Side-chain swaps in a minibinder against a phage tail assembly protein

The target is a phage tail assembly protein from Bacillaceae, or possibly one domain of it: MIEVKLTKPIEIDGKKIEVIKLDLEGLTGADILEVERELRANRTQFNILSQETQLAIAARASGIIADELQKLHWSDFLDVTAQVQLFLLGMESEEQETSEKQQ

The starting binder has 74 residues: SEKRARRRILRKKLAPIKKELQRELRSLEEALEEVEDPDSEEGRYIRDQIEYTRSSIEAIEHNERLFKIMDAND

Co-folded model of the target and the binder:
Amino acid sequence: MIEVKLTKPIEIDGKKIEVIKLDLEGLTGADILEVERELRANRTQFNILSQETQLAIAARASGIIADELQKLHWSDFLDVTAQVQLFLLGMESEEQETSEKQQ
Amino acid sequence: SEKRARRRILRKKLAPIKKELQRELRSLEEALEEVEDPDSEEGRYIRDQIEYTRSSIEAIEHNERLFKIMDAND
């Protein structure tokens, strides 16, 4: 569970949210397929480098819909998408880094 | 700060990815020049790959600009 502490808390449905909790390891193939469908509906492609994909993944991992996450202060929004991106690239980087060391 | 360190790690990971994508883009552009009809199935496939590759490069460049702003605010 990754936690992103907000510098500017937001209010969702009358609740003050001070921390975004991202259960990225708990995501399933069904979650990824739903992300792909949402992106296609918005005429964008699934791309782990894009913020739209990272936002959609964050929404699935947090249980907070993407529209509500967009209410975050821009710096908190970017911290959330950065955490998602680092998680996705961290798995890829670990494999690449291991190969380089074994040379 | 912890957030600044995270962005630094991301920049280090993204930089070589961007260079690889730029190299791939040049290769795709060369391949498209060799296609007789860019509107053929082969030409459309190559153009789609170019668009996807350019979008990926733009996404990284967008992140780099925003990380610079975020670093200044931390």
């Amino acid at each position: 569970m990754i936690e992103v502490k907000l510098t500017k808390p937001i209010e969702i449905d009358g609740k003050k949210i001070e921390v975004i909790k991202l259960d990225l390891e708990g995501l399933t193939g069904a979650d990824i397929l739903e992300v792909e469908r949402e992106l296609r509906a918005n005429r964008t492609q699934f791309n782990i480098l894009s913020q739209e994909t990272q936002l959609a993944i964050a929404a699935r991992a947090s249980g907070i819909i993407a529209d509500e996450l967009q209410k975050l202060h821009w710096s908190d929004f970017l911290d959330v998408t950065a955490q998602v991106q680092l998680f996705l690239l961290g798995m890829e980087s670990e494999e690449q880094e291991t190969s380089e060391k074994q040379q | 700060s912890e957030k600044r360190a995270r962005r630094r790690i991301l920049r280090k990971k993204l930089a070589p990815i961007k260079k690889e994508l730029q190299r791939e883009l040049r290769s795709l552009e060369e391949a498209l020049e060799e296609v007789e009809d860019p509107d053929s199935e082969e030409g459309r496939y190559i153009r789609d790959q170019i668009e996807y590759t350019r979008s990926s490069i733009e996404a990284i460049e967008h992140n780099e600009r925003l990380f610079k702003i975020m670093d200044a605010n931390d």

The site centers on a helical stretch of the target, where W74, L78, A82, L86 and L89 offer nonpolar surface among the polar D79, T81, Q83 and Q85. It also includes target loop residues Q45 to S50 and the helical Q51 and Q54. The binder's first helix runs along target D79 to L89, while its second reaches from the loop to target W74.

All structures and binding outcomes here come from computation, not experiment. Each trial makes swaps in the parent, the best binder so far.

The first trial is S55->A. Versus the parent, this variant is predicted to bind about equally well. Neither side chain at this second-helix position keeps contact with the target, so the hydroxyl appears dispensable. The parent stays.

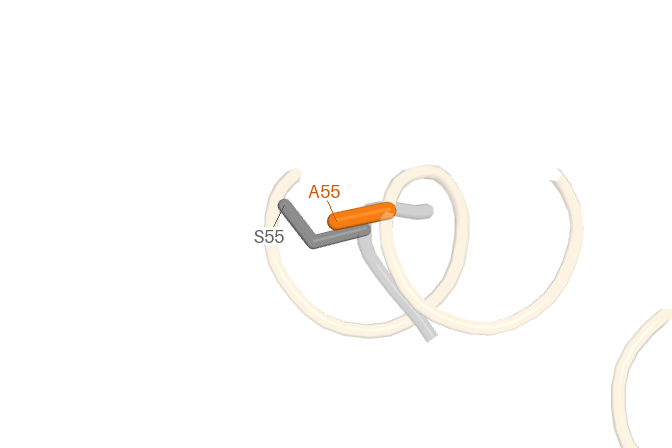
S55->A, with no target residue near enough to draw; close-ups show old side chains in gray, new ones in orange and target residues in blue. The close-ups each come from a single predicted structure, whose polar contacts are dashed; some don't hold up in repeat predictions, and the text doesn't count them.

Next comes K13->F, modelled as a large loss for binding. In the parent, K13 rests against target L86 and hydrogen-bonds to target S93, but the variant cannot be placed reliably. A rigid ring may be a poor substitute for a flexible chain with a polar tip.

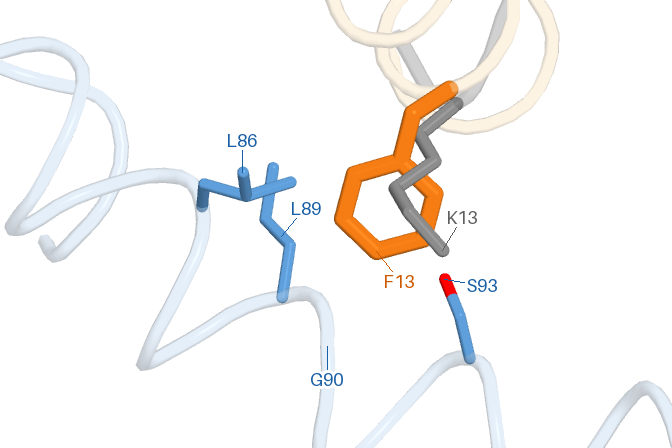
K13->F laid onto the parent's pose, with target L86, L89 and S93.

R6->K is expected to leave binding as is. Both residues lie against target Q83 and L86, suggesting that either long, positive side chain serves. The parent keeps R6.

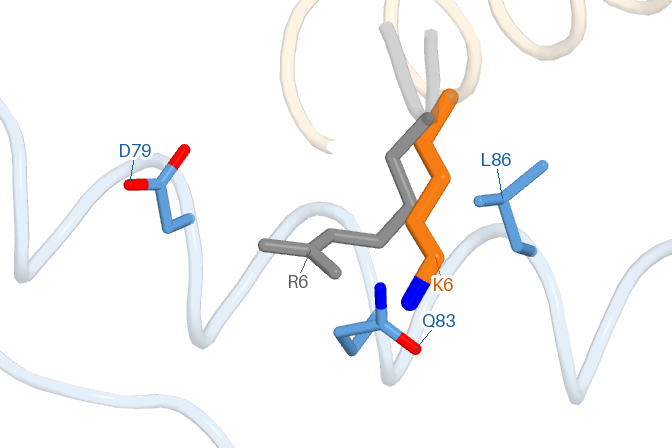
R6->K with target D79, Q83 and L86.

For K3->R, D48->G and A59->N together, the predicted effect on binding is favorable. R3 keeps the salt bridge to target D79, and its broader charged tip adds one to target D76, plus hydrogen bonds to the target backbone at K5 and S75. N59 touches target S50 as well as L49, while position 48 stays out of contact. Binder L14 and N63 lose hold of target Q85. No swap can be credited alone, and all three enter the parent.

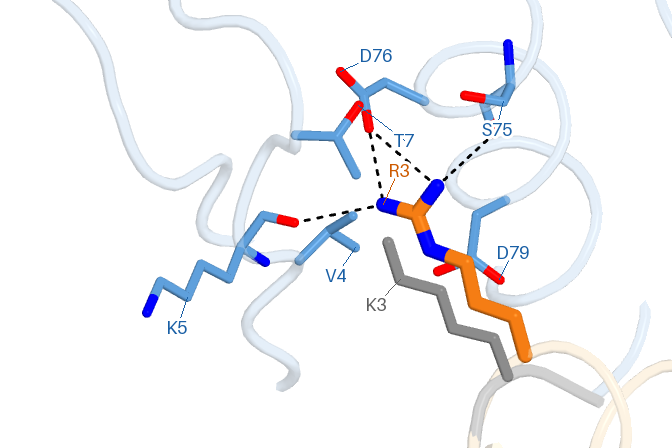
K3->R with target K5, S75, D76 and D79.

If Y52->S, N63->Q and M70->Y are introduced, binding is predicted to weaken sharply. In the parent, Y52 meets target Q45 and N47, N63 hydrogen-bonds to the backbone of target L49, and M70 sits against target W74 and L78. The variant has no trustworthy bound structure, leaving the cause unresolved.

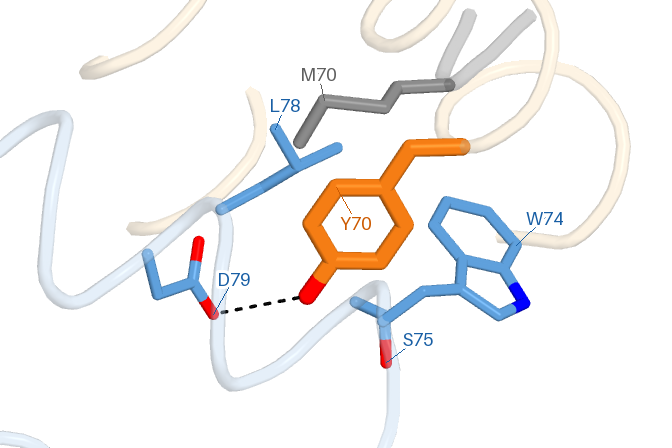
M70->Y with target W74, S75 and L78.

Versus the parent, the R6->T variant is computed to be the weaker binder. R6 forms a salt bridge with target D79 and touches target Q83 and L86. The shorter, neutral threonine meets target A82 and hydrogen-bonds to target Q83. Lost reach or charge may explain the result, although binder R7 takes up a bridge to target D79.

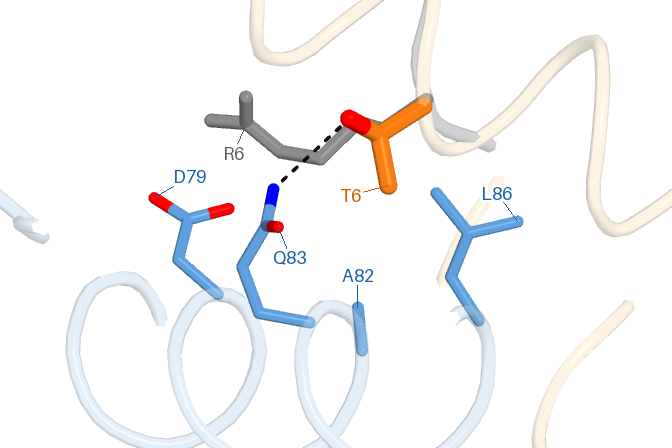
R6->T with target D79, A82, Q83 and L86.

Combining R6->T, I9->A and N63->Y gives a predicted gain for binding. Where N63 bonded to the backbone of target L49, Y63 lays its ring against target Q51, T81 and A82. It also hydrogen-bonds to target Q54 and T81 and the backbone of target T81 and A82. T6 bonds to target Q83, and A9 gives up most of isoleucine's contact with target L86. Since R6->T alone fares worse, tyrosine is the plausible driver, though it is not tested alone. All three swaps carry forward.

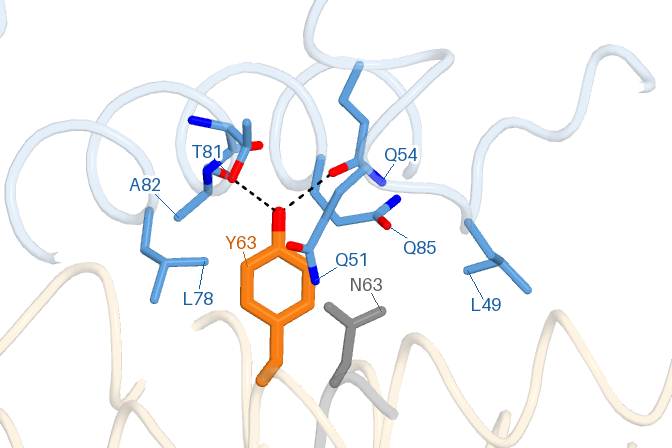
N63->Y with target Q51, Q54, T81 and A82.

I17->V, L21->N and Y52->F are expected to leave binding about the same. Binder position 17 shifts from target L89 to L49, and position 21 still only grazes target L49. F52 retains contact with target Q45 and N47, apparently without needing a hydroxyl. The parent is unchanged.

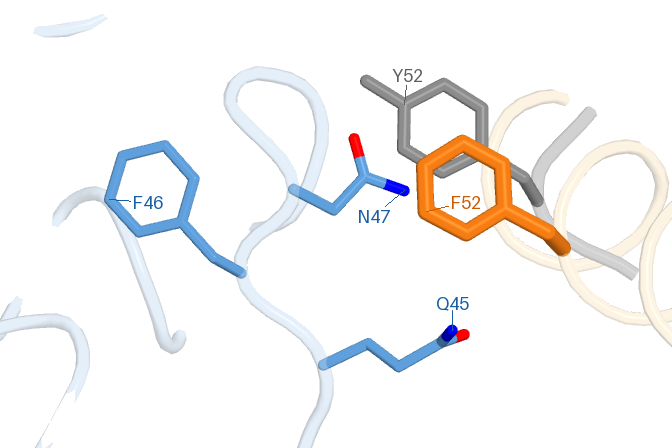
Y52->F with target Q45, F46 and N47.

The computed effect of K13->G, Y52->L and Y63->H on binding is strongly unfavorable, and no dependable complex emerges. Glycine removes the side chain lying across target L86 and L89, leucine replaces the ring at the target loop, and histidine lacks tyrosine's reach toward target Q54 and T81. Any of these could contribute.

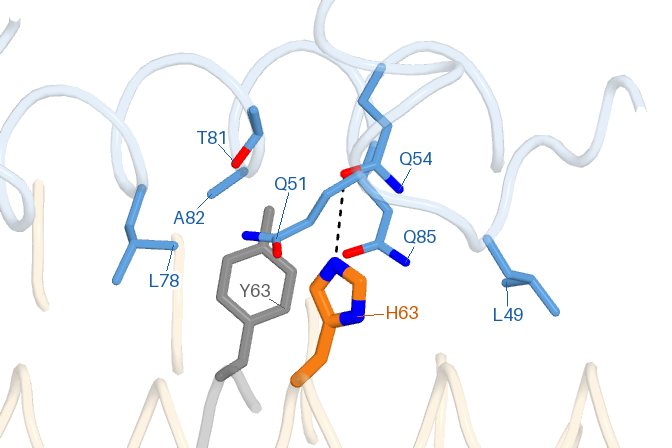
Y63->H with target Q51, Q54, T81 and A82.

If F67->Y is introduced, predicted binding falls steeply. F67 sits against target A82, which tyrosine hardly reaches. Binder R7 also loses its salt bridge, and binder N59 and Y63 lose bonds to the target backbone. The added hydroxyl may fit poorly in this nonpolar spot and displace its neighbors.

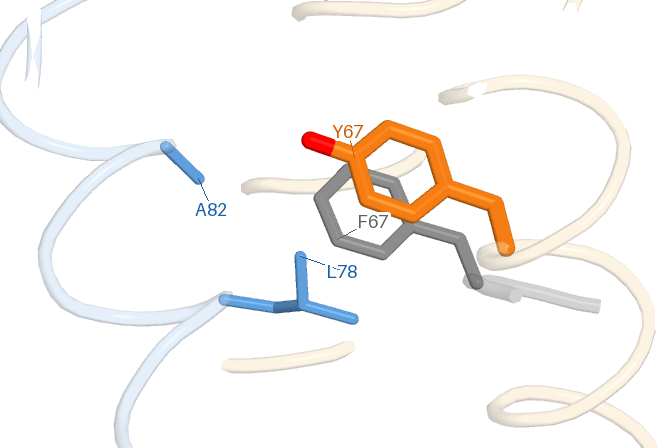
F67->Y with target L78 and A82.

Compared with the parent, M70->V is modelled as an equally good binder. Methionine touches target W74, S75 and L78, and valine only W74. Binder F67 picks up target L78, perhaps compensating. The swap is not kept.

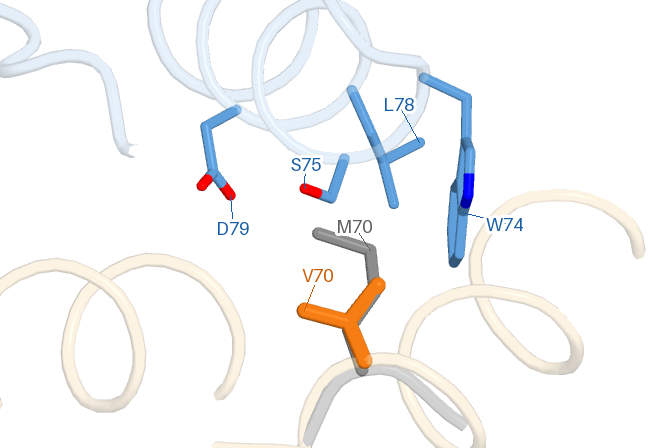
M70->V with target W74, S75 and L78.

L21->F, Y63->M and I69->E amount to a large predicted loss for binding, with the binder's placement uncertain. In the parent, L21 and I69 merely brush target L49 and W74, respectively. Methionine cannot reproduce tyrosine's hydrogen bonds around target T81, making it a likely but unproven cause.

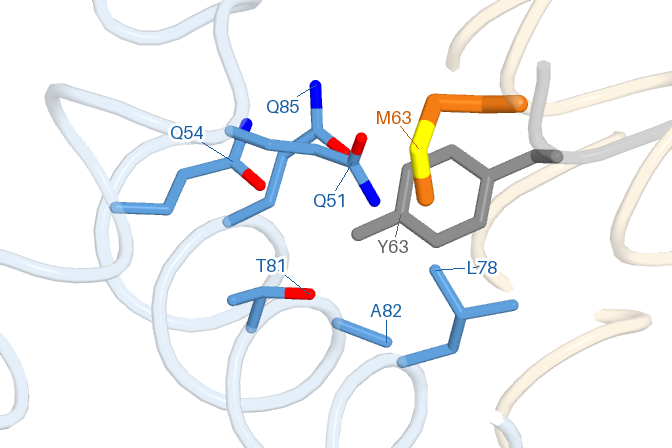
Y63->M with target Q54, T81 and A82.

Y52->E is expected to make little difference to binding. Glutamate only skims target Q45 and N47, where tyrosine lay snugly, so the ring's contact with this loop seems to matter little. The parent keeps Y52.

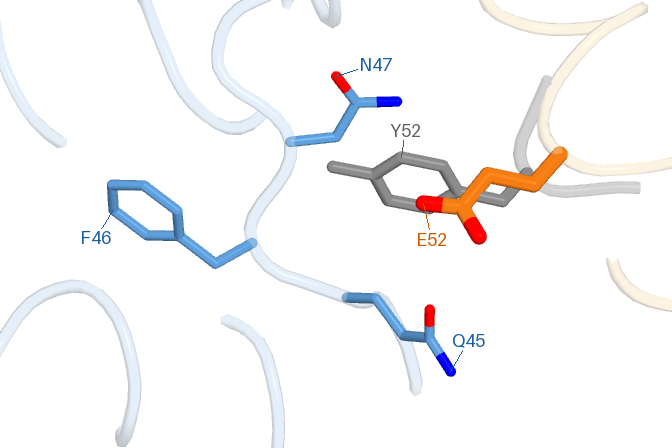
Y52->E with target Q45, F46 and N47.

For L10->F, S56->K and I69->F, the binding prediction is strongly unfavorable, and no convincing bound arrangement appears. In the parent, L10 nestles among target A82, Q85 and L86, while S56 hydrogen-bonds to target N47 and touches target L49. Larger residues could crowd either site, though the new ring near target W74 may also matter.

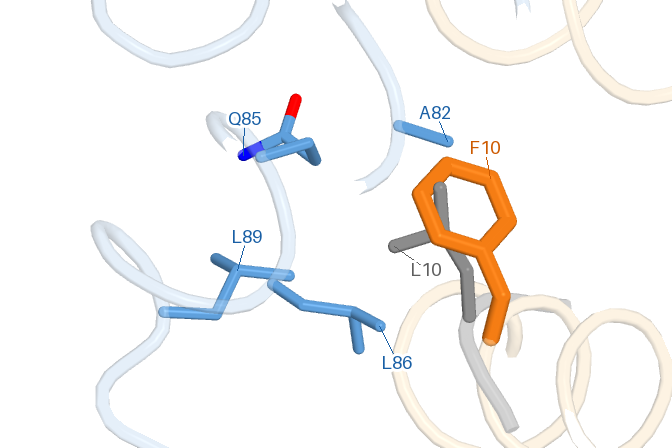
L10->F laid onto the parent's pose, with target A82, Q85 and L86.

If M70->A is introduced, binding is predicted to improve. Alanine keeps contact with target W74 and gives up target S75 and L78. Valine does the same without a gain, so contacts do not explain the result. Alanine's smaller size or strong preference for helices might. This variant becomes the parent.

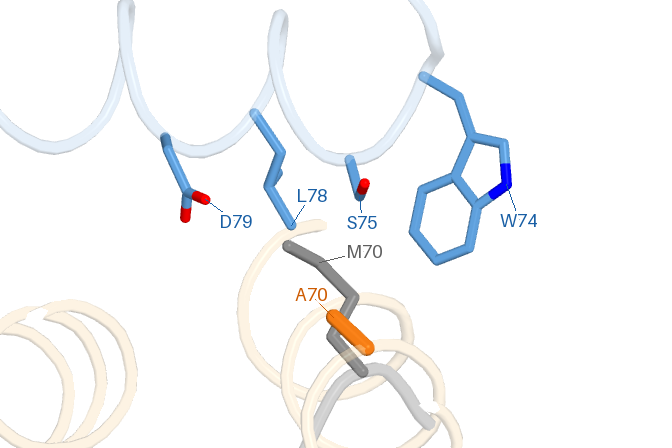
M70->A with target W74, S75 and L78.

Versus this parent, the variant with E34->A, Y63->T and D74->E is predicted to be the weaker binder. Binder positions 34 and 74 have no lasting target contact before or after. T63 only grazes target L49 and Q85, surrendering tyrosine's network around target Q54, T81 and A82, which is the likeliest explanation.

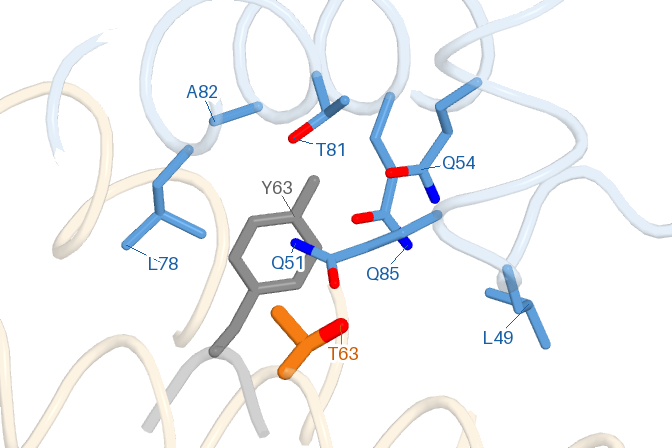
Y63->T with target L49, Q54, T81, A82 and Q85.

E24->R is modelled as a large loss for binding. Neither residue engages the target steadily, yet binder S56 loses its contact with target L49, and binder N59 its bond to that residue's backbone. The contacts do not explain how the charge reversal costs so much. The parent stands.

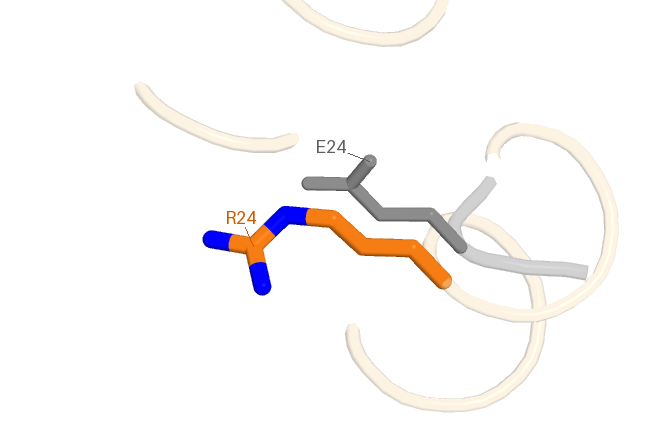
E24->R, with no target residue near enough to draw.

The best design carries K3->R, R6->T, I9->A, D48->G, A59->N, N63->Y and M70->A. It is predicted to bind far better than the start, with a confidently modelled interface.

Its sequence is: SERRATRRALRKKLAPIKKELQRELRSLEEALEEVEDPDSEEGRYIRGQIEYTRSSIENIEHYERLFKIADAND

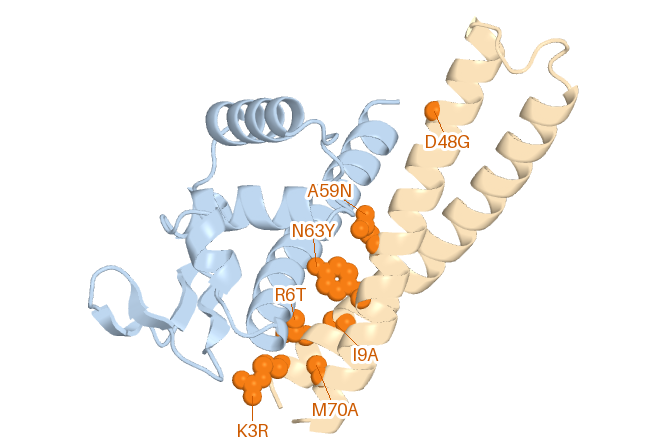
The final complex, with the target pale blue, the binder pale orange and side chains that differ from the start as orange spheres.

Against this target, the predictions favor tyrosine at binder position 63, combining ring contact with hydrogen bonds around target Q54, T81 and A82. Every variant replacing it fares worse, though each includes other swaps. Further along that helix, they favor phenylalanine at 67 against target L78 and A82, and alanine at 70 beside target W74, which binder L66 and I69 also cover. The small, polar S56 and N59 of the binder hold the target loop at N47 and L49, while binder position 52 is tolerant.

On the binder's first helix, the favored design sets positive R3 and R7 near target D79, and lays L10, K13 and I17 along the target surface from A82 to L89. The predictions argue against phenylalanine at binder position 13, a hydroxyl on the ring at 67, arginine at 24 and, less certainly, extra bulk at 10, 56 or 70.